User: The target is small ribosomal subunit protein bS6 from Chloroflexota.

Target sequence: MREYEVVVIVQPDLDDTAFADVVGRISGWIKDSGGEVSKTDVWGKRQLAYPIRKYNEGQYFLMNVKMAPTFGTELDRNLRFLEPVIRYMLVAK

Starting antibody Fv, numbered sequentially along each chain: VH: QVQLVQSGAEVKKPGSSVKVSCKASGYTFTDGAIHWVRQAPGQGLEWMGEIFPNSGFTDYNQRFKGRVTITADESTSTAYMELSSLRSEDTAVYYCARPPNLKDDALDIWGQGTLVTVSS VL: DIVMTQTPLSLSVTPGQPASISCRSSQSVVNSYGRTFLHWYLQKPGQSPQLLIYEASNRFSGVPDRFSGSGSGTDFTLKISRVEAEDVGVYYCMQGFGKQYTFGQGTKLEIK

Computed backbone of the complex, before any changes:
């Protein structure tokens, strides 16, 4: 198990319920892999430095996670496939 | 200008190893994966694996499992592919390539290719 | 692995005539949101591959509009409405849906 930061930018037009569902899905994937989420920090809606697709803003959150490095490419694929996520970063601590 | 520049051609003996470098410039190295793709003479393209430079995550084509190691050095914006226990059928042009970002998997930038010749 | 099968493997076309290349995957390369992970590349003689079409139907920047892509699920087509001399090379489809990325065998396009 190793520590990572997961920074996620979600499209701005999701309501609170849909946003919470995105957070819950990502948390669920990490927990189902045998990992844990130690912190979830919601930063809220922010302007993007440049447009992503057609969006000028996004809803940001950060997770501090502990997970097996061998799960990393699966998490990456899942985030890539999750349409409401417009950008993300996985950073080793 | 976004580009990937690879190390020069190599001639190797069977049983040895080769390490090909791929230096990225003109973009933030950690914005997307670096992929390695090879092409034997007269043959098609074969995906070898990928690395995510910011996390160190790697994934490999199972046909190369145990022989290929992909690494990255963020400080030099350079990815490396090392292939061990070389055989004559490993003679190929080796490309690095990248998608524009983590949400994409279309390879929009390719290196110039590195010819590795394995002969006794 | 998701197997990508291209037909034809070789194609000889008179300049100004259309060309069509088929790519079939052994399973769907479309996710539950309708996003298609199928891309087309051209490798001109002596060059690295270059991206032509991404996500089945989107032309990459700088690609002439005589190139078009279509298809869904498992069946995809690249069309060139009017072939030009600069279109000579080998065309590859690639899928990014599976755990391992795979290419079709390639279709060599020549001018006759």
């Amino acid at each position: 198990m190793r520590e990572y930061e997961v920074v996620v930018i979600v499209q701005p037009d999701l309501d609170d319920t849909a946003f919470a569902d995105v957070v819950g899905r990502i948390s669920g994937w990490i927990k189902d892999s045998g990992g844990e989420v130690s912190k979830t920090d919601v930063w809220g809606k922010r302007q993007l430095a440049y447009p992503i697709r057609k969006y000028n803003e996004g809803q940001y959150f950060l997770m501090n996670v502990k997970m097996a490095p061998t799960f990393g490419t699966e998490l990456d694929r899942n985030l890539r496939f999750l349409e409401p996520v417009i950008r993300y970063m996985l950073v080793a601590k | 200008q976004v580009q990937l520049v690879q190390s020069g051609a190599e001639v190797k003996k069977p049983g040895s190893s080769v390490k090909v470098s791929c230096k990225a410039s003109g973009y933030t190295f950690t914005d997307g994966a670096i992929h390695w793709v090879r092409q034997a003479p007269g043959q098609g393209l074969e995906w070898m694996g990928e690395i995510f430079p910011n996390s160190g995550f790697t994934d490999y084509n199972q046909r190369f499992k145990g022989r290929v190691t992909i690494t990255a050095d963020e400080s030099t914006s350079t990815a490396y592919m090392e292939l061990s226990s070389l055989r004559s059928e490993d003679t190929a042009v080796y490309y690095c390539a990248r998608p524009p970002n983590l949400k994409d998997d279309a390879l929009d930038i390719w290196g110039q290719g590195t010819l590795v010749t394995v002969s006794s | 692995d998701i197997v990508m099968t291209q037909t034809p493997l070789s194609l000889s076309v008179t300049p100004g005539q259309p060309a069509s290349i088929s790519c079939r995957s052994s399973q769907s390369v479309v996710n539950s949101y309708g996003r298609t992970f199928l891309h087309w590349y051209l490798q001109k003689p002596g060059q690295s591959p270059q991206l032509l079409i991404y996500e089945a139907s989107n032309r990459f920047s700088g690609v002439p509009d005589r190139f078009s892509g279509s298809g869904s699920g498992t069946d995809f087509t690249l069309k060139i409405s009017r072939v030009e001399a600069e279109d000579v090379g080998v065309y590859y489809c690639m899928q990014g849906f599976g755990k391992q990325y795979t290419f079709g065998q390639g279709t060599k396009l020549e001018i006759k």

Every structure and every effect on binding discussed here is computed rather than measured.

What does heavy T58N + light Y33I do?

Reply: This candidate is predicted to bind more weakly than the start, which remains the working design. Light Y33, in CDR-L1, hydrogen-bonds to target R25 and rests against L82, E83 and P84, while heavy T58, in CDR-H2, only grazes target T73. The candidate has no reliable pose. Isoleucine cannot make the tyrosine's hydrogen bond, though either substitution could be responsible.

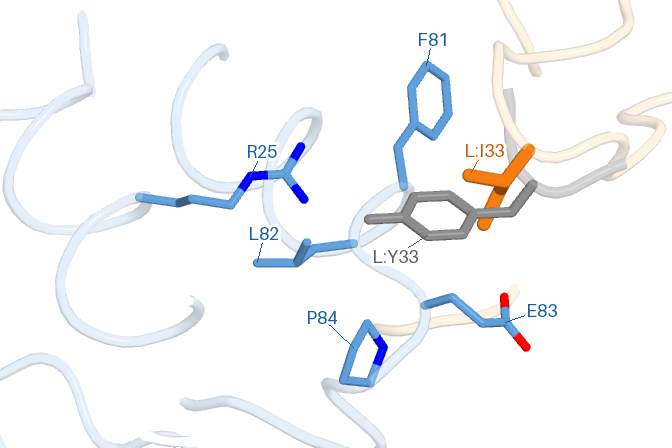
Light Y33I is shown with the old side chain in gray, the new one in orange, and target residues including R25, E83 and P84 in blue. Throughout, dashed lines are the polar contacts of just the one model drawn; only those that persist from model to model count as bonds in the text.

User: What about heavy F52N + N54L?

Reply: The pair is predicted to bind more tightly and becomes the working design. In CDR-H2, heavy N52 hydrogen-bonds to target D76, where phenylalanine only packed, and an amide plausibly suits that carboxylate better. Heavy L54 trades hydrogen bonds to the backbone of target L90 and A92 for nonpolar contact with M89 and V91.

Elsewhere, heavy E50 gains a salt bridge to target R80 and the heavy T58 backbone bonds to target T73, while a few contacts with target F81, L82 and Y88 drop away. Neither substitution can take the credit alone.

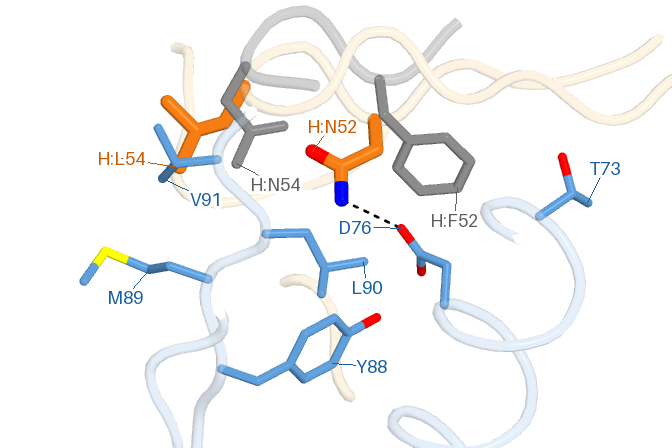
Heavy F52N + N54L appears with target D76, M89, L90 and V91.

User: And heavy E50Y + light Y33N?

Reply: Weaker binding is predicted, so neither is kept. Tyrosine removes the charge that heavy E50, in CDR-H2, pairs with target R80, and asparagine removes the light-chain ring lying against target E83 and P84. Both losses could matter, but the new contacts are uncertain.

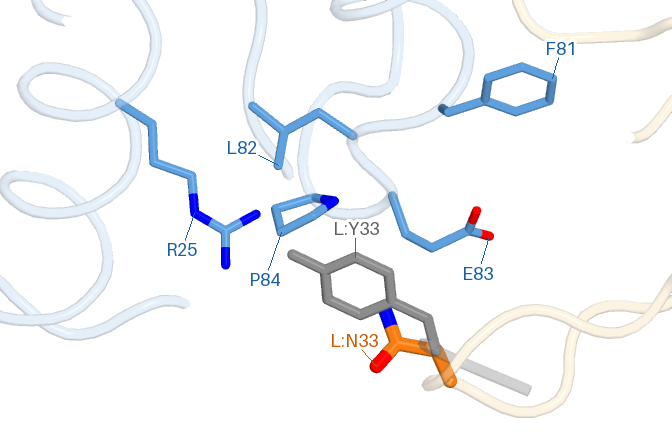
Light Y33N is laid onto the earlier design's pose, near target R25, E83 and P84.

User: How does heavy K103Q + light N31T fare?

Reply: It is predicted to bind far more weakly. Heavy K103, in CDR-H3, hydrogen-bonds to the backbone of target L79, R80, L82 and V85, and also lies against I86 and Y88. A lysine's charged tip suits a cluster of carbonyl oxygens, which the shorter, neutral glutamine may serve poorly. Light N31, in CDR-L1, only brushes target F81 and E83, so losing the lysine is the likelier cause, though no dependable pose confirms it.

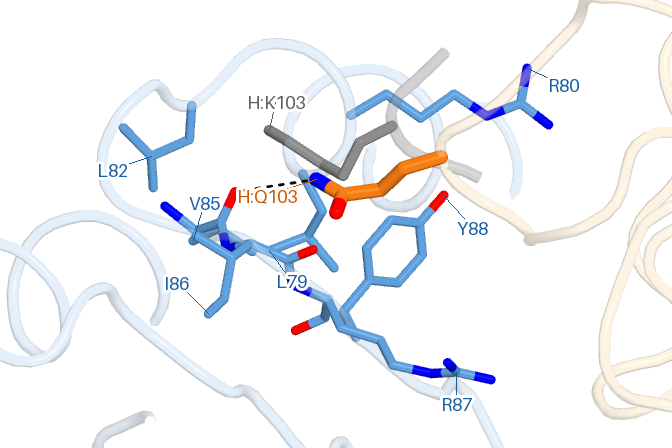
Heavy K103Q is drawn among target L79, R80, L82 and V85.

User: What happens with light G96Y + Y101F?

Reply: Predicted binding is about the same, and the working design stands. In CDR-L3, light F101 lacks the hydroxyl that bonded to target R80 and keeps no steady contact. Light Y96, replacing a glycine that hardly reached target F81, now bonds to R80 and packs against both. The gain may simply offset the loss.

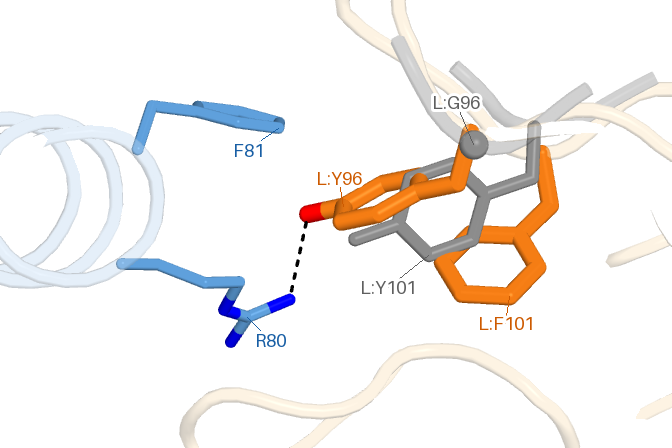
Light G96Y + Y101F is shown beside target R80 and F81.

User: What about light Y33T alone?

Reply: This candidate is predicted to bind more weakly. Threonine still touches target E83 but loses the hydrogen bond to R25 and the packing on P84. A hydroxyl alone seems insufficient here without the reach and broad face of the tyrosine ring.

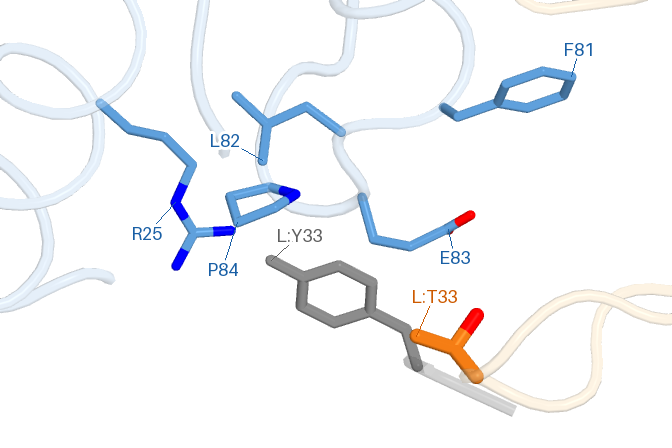
Light Y33T appears with target R25, E83 and P84.

User: And light F37R + G96A?

Reply: The prediction is essentially unchanged, so the pair is not carried forward. Light R37, in CDR-L1, keeps the phenylalanine's contact with target F81 and adds a salt bridge to E83. Light A96, like the glycine, only skims target F81. The new salt bridge brings no evident benefit, perhaps because pulling charges out of water costs about what pairing them returns.

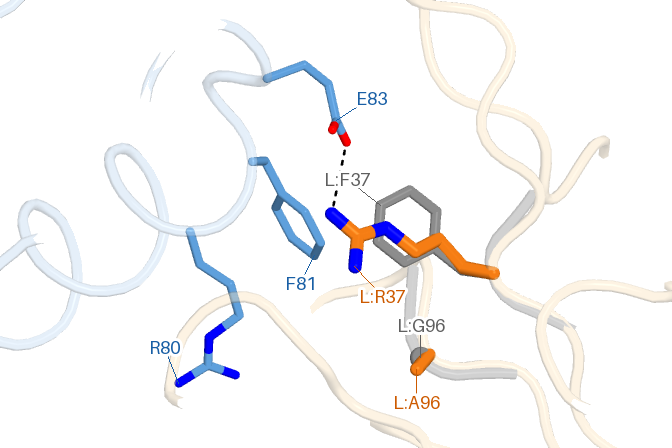
Light F37R + G96A is drawn with target R80, F81 and E83.

User: What does heavy D59Y + heavy K103Y + light F97V do?

Reply: Far weaker binding is predicted. In the working design, heavy D59 of CDR-H2 leans on target T73, and light F97 of CDR-L3 lightly touches target F81. The candidate cannot be placed with confidence. Tyrosine is unlikely to reproduce heavy K103's bonds to the target backbone, but the three effects cannot be separated.

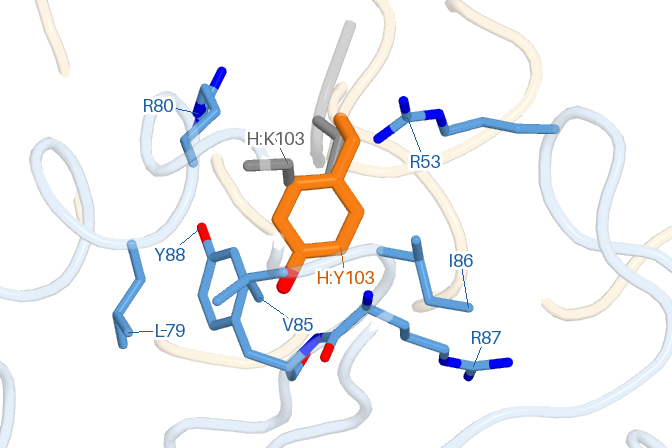
Heavy K103Y is shown near target L79, R80, V85 and Y88.

User: How about light R35T + F97Y?

Reply: It is predicted to bind much more weakly. Light R35, in CDR-L1, forms a salt bridge with target E83, despite sitting near the positive target R53. Threonine cannot keep that bridge, and light Y97 adds a hydroxyl that may be awkward near target F81. Without a trustworthy pose, the size of the drop is unexplained.

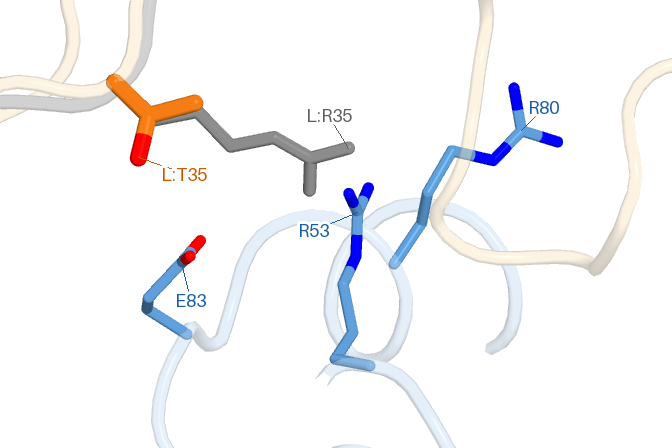
Light R35T is overlaid on the earlier design's pose, with target R53, R80 and E83.

User: And heavy S55W + D59S?

Reply: Binding is predicted to be far weaker. These CDR-H2 residues sit against target L90 and T73, respectively. Tryptophan may be too bulky for the serine's space, although the candidate's placement is unresolved and losing the aspartate could also contribute.

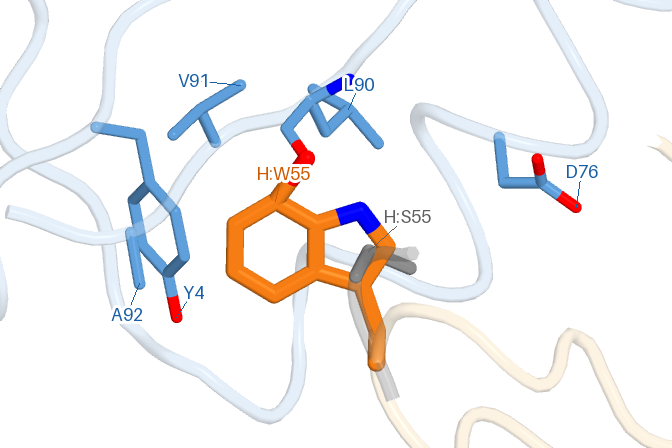
Heavy S55W appears beside target Y4, L90 and V91.

User: What does heavy K103V do by itself?

Reply: It is predicted to bind far more weakly, which shows that this position alone can cause a large loss. No reliable pose emerges, but valine is short and has no side-chain donor for the backbone of target L79, R80, L82 and V85. Nonpolar bulk apparently cannot stand in for the lysine.

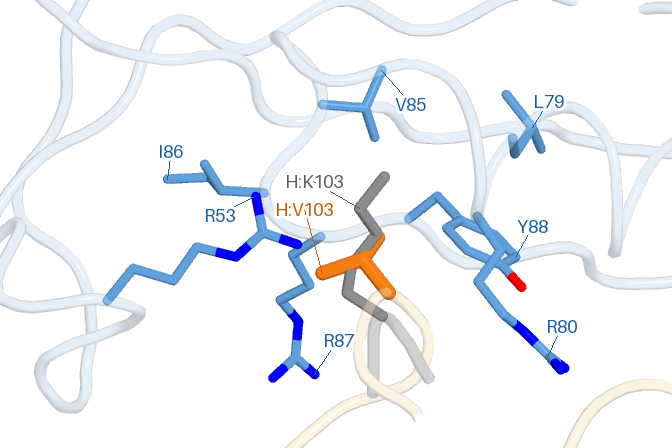
Heavy K103V is drawn with target L79, R80, V85 and Y88.

User: What about heavy K103W + light K99Y?

Reply: Much weaker binding is expected. Light K99, in CDR-L3, has only a glancing contact with target R77, so suspicion falls mainly on the heavy substitution. The new contacts are unknown, but a rigid indole is probably a poor fit where a slender, charged chain reaches the target backbone.

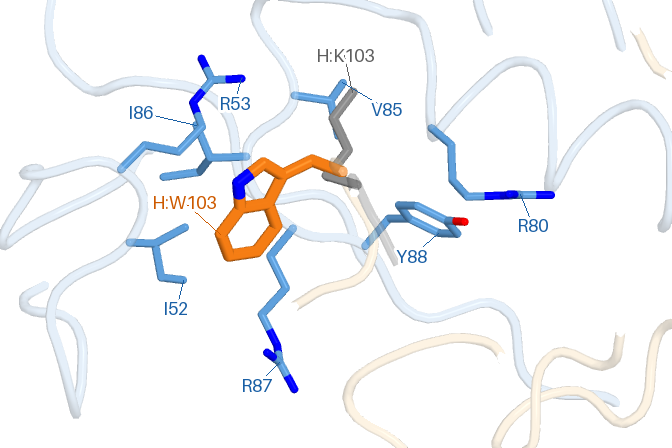
Heavy K103W is shown among target R80, V85, I86 and Y88.

User: How does heavy L54D + heavy K103I + light F37Y fare?

Reply: This candidate is predicted to bind far more weakly, leaving the working design as it is. Aspartate puts a charge where heavy L54 meets target M89 and V91, and light Y37 adds a hydroxyl to the ring beside target F81. The pose is uncertain, and losing heavy K103 could explain the whole drop, so little follows about the other two.

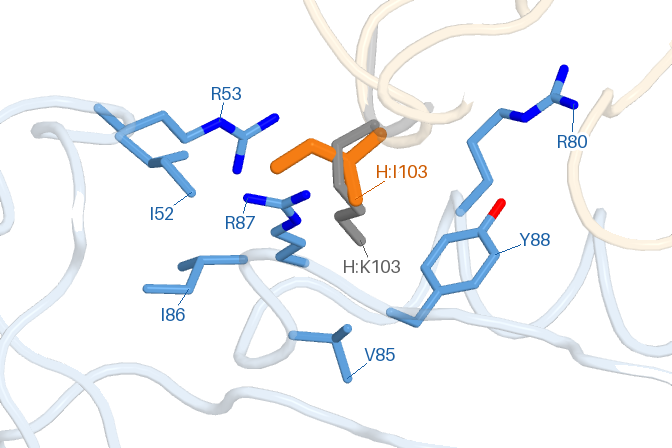
Heavy K103I appears near target R80, V85, I86 and Y88.

User: And heavy A33H?

Reply: It is predicted to bind far more tightly and joins the working design. The alanine, in CDR-H1, has no lasting contact with the target, whereas histidine packs against target D76 and hydrogen-bonds to it. The gain belongs to this one substitution, probably because it fills unused space and gives the carboxylate another partner alongside heavy N52.

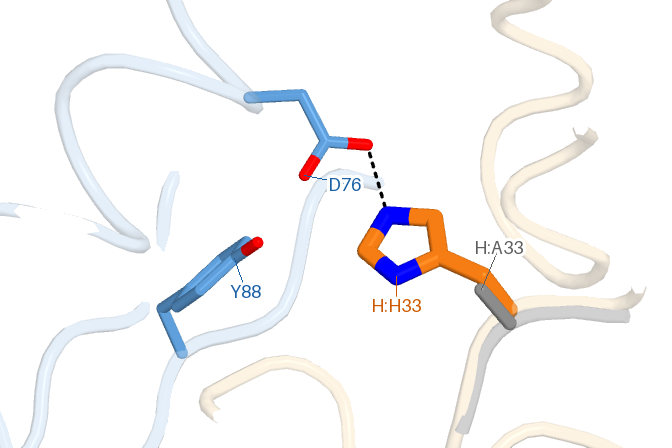
Heavy A33H is drawn with target D76 and Y88.

User: What happens with heavy T58I + light Y33N?

Reply: The pair is predicted to bind more weakly and is set aside. Heavy I58 keeps the hydrogen bond to target T73, since that bond uses its backbone. Light N33 retains contact with target E83 but loses R25 and P84, and a bond from heavy D31 to target Y50 also disappears. The resemblance to light Y33T suggests that the missing tyrosine is the main cause.

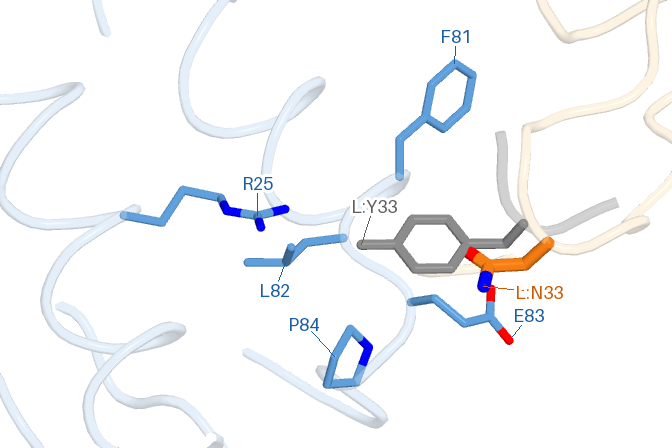
Light Y33N is shown beside target R25, E83 and P84.

User: What about heavy F57D?

Reply: Far weaker binding is predicted. The phenylalanine, in CDR-H2, nestles against target Y4, M67, P69, G72 and L90, while aspartate touches only G72. The likely cost is lost packing together with a charge beside a largely nonpolar patch. Light N31 also loses a hydrogen bond to target E83.

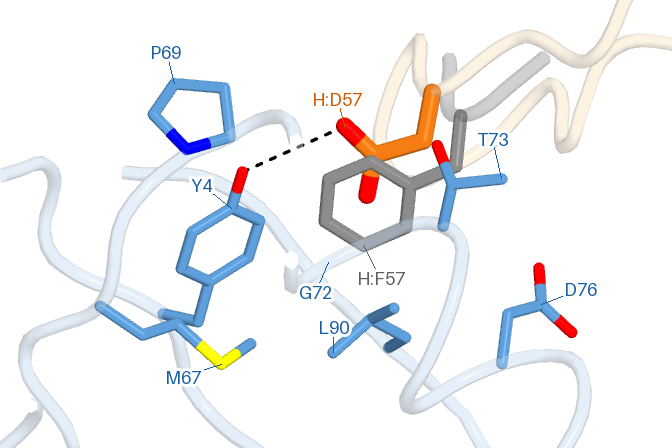
Heavy F57D appears with target Y4, M67, P69, G72 and L90.

User: And heavy L54Q + heavy D105T + light F37Y?

Reply: This candidate is predicted to bind more tightly, and all three enter the working design. Heavy Q54 keeps contact with target M89, gives up V91 and bonds to the L90 backbone. Heavy T105, in CDR-H3, exchanges a salt bridge with target R80 for packing on F81, which light Y37 touches just as the phenylalanine did.

Heavy H33 gains a bond to target R80, perhaps compensating for the bridge, while heavy D31 and light N31 lose bonds to target Y50 and E83, respectively. Which substitution drives the gain is unresolved.

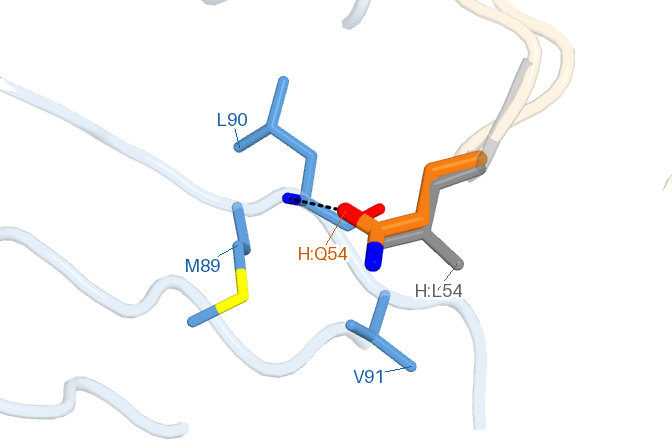
Heavy L54Q is drawn beside target M89, L90 and V91.

User: Which design comes out best overall?

Reply: The best carries heavy A33H + F52N + N54Q + D105T with light F37Y, and is predicted to bind far more tightly than the start, with a confidently modelled interface.

Its sequence: VH: QVQLVQSGAEVKKPGSSVKVSCKASGYTFTDGHIHWVRQAPGQGLEWMGEINPQSGFTDYNQRFKGRVTITADESTSTAYMELSSLRSEDTAVYYCARPPNLKDTALDIWGQGTLVTVSS VL: DIVMTQTPLSLSVTPGQPASISCRSSQSVVNSYGRTYLHWYLQKPGQSPQLLIYEASNRFSGVPDRFSGSGSGTDFTLKISRVEAEDVGVYYCMQGFGKQYTFGQGTKLEIK

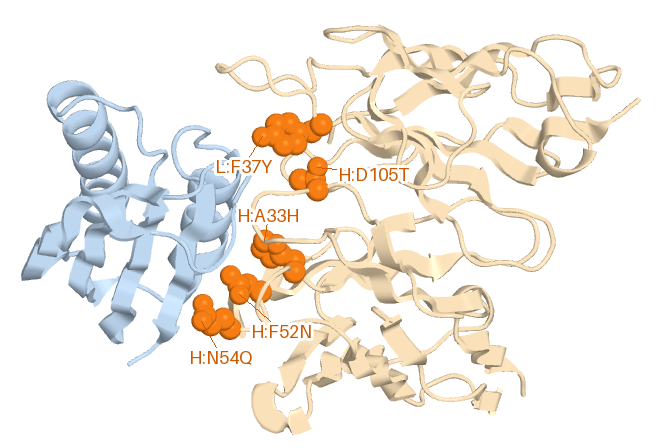
The whole final complex is shown with the target in pale blue, the binder in pale orange, and side chains that differ from the start as orange spheres.

User: What does this target want from a binder?

Reply: The predictions favor three anchors, each supported by a single substitution: lysine at heavy 103 for the target backbone between L79 and V85, phenylalanine at heavy 57 for the nonpolar patch around target M67, and tyrosine at light 33 to span target R25 and P84.

They also favor hydrogen-bonding partners for target D76, most clearly histidine at heavy 33. Support is less direct, coming only from combined substitutions, for asparagine at heavy 52, for heavy Q54, heavy T105 and light Y37 together, and for keeping the salt bridges from heavy E50 to target R80 and from light R35 to target E83.

They argue against replacing heavy K103, putting aspartate at heavy 57 or shrinking light Y33, and more tentatively against bulk at heavy 55.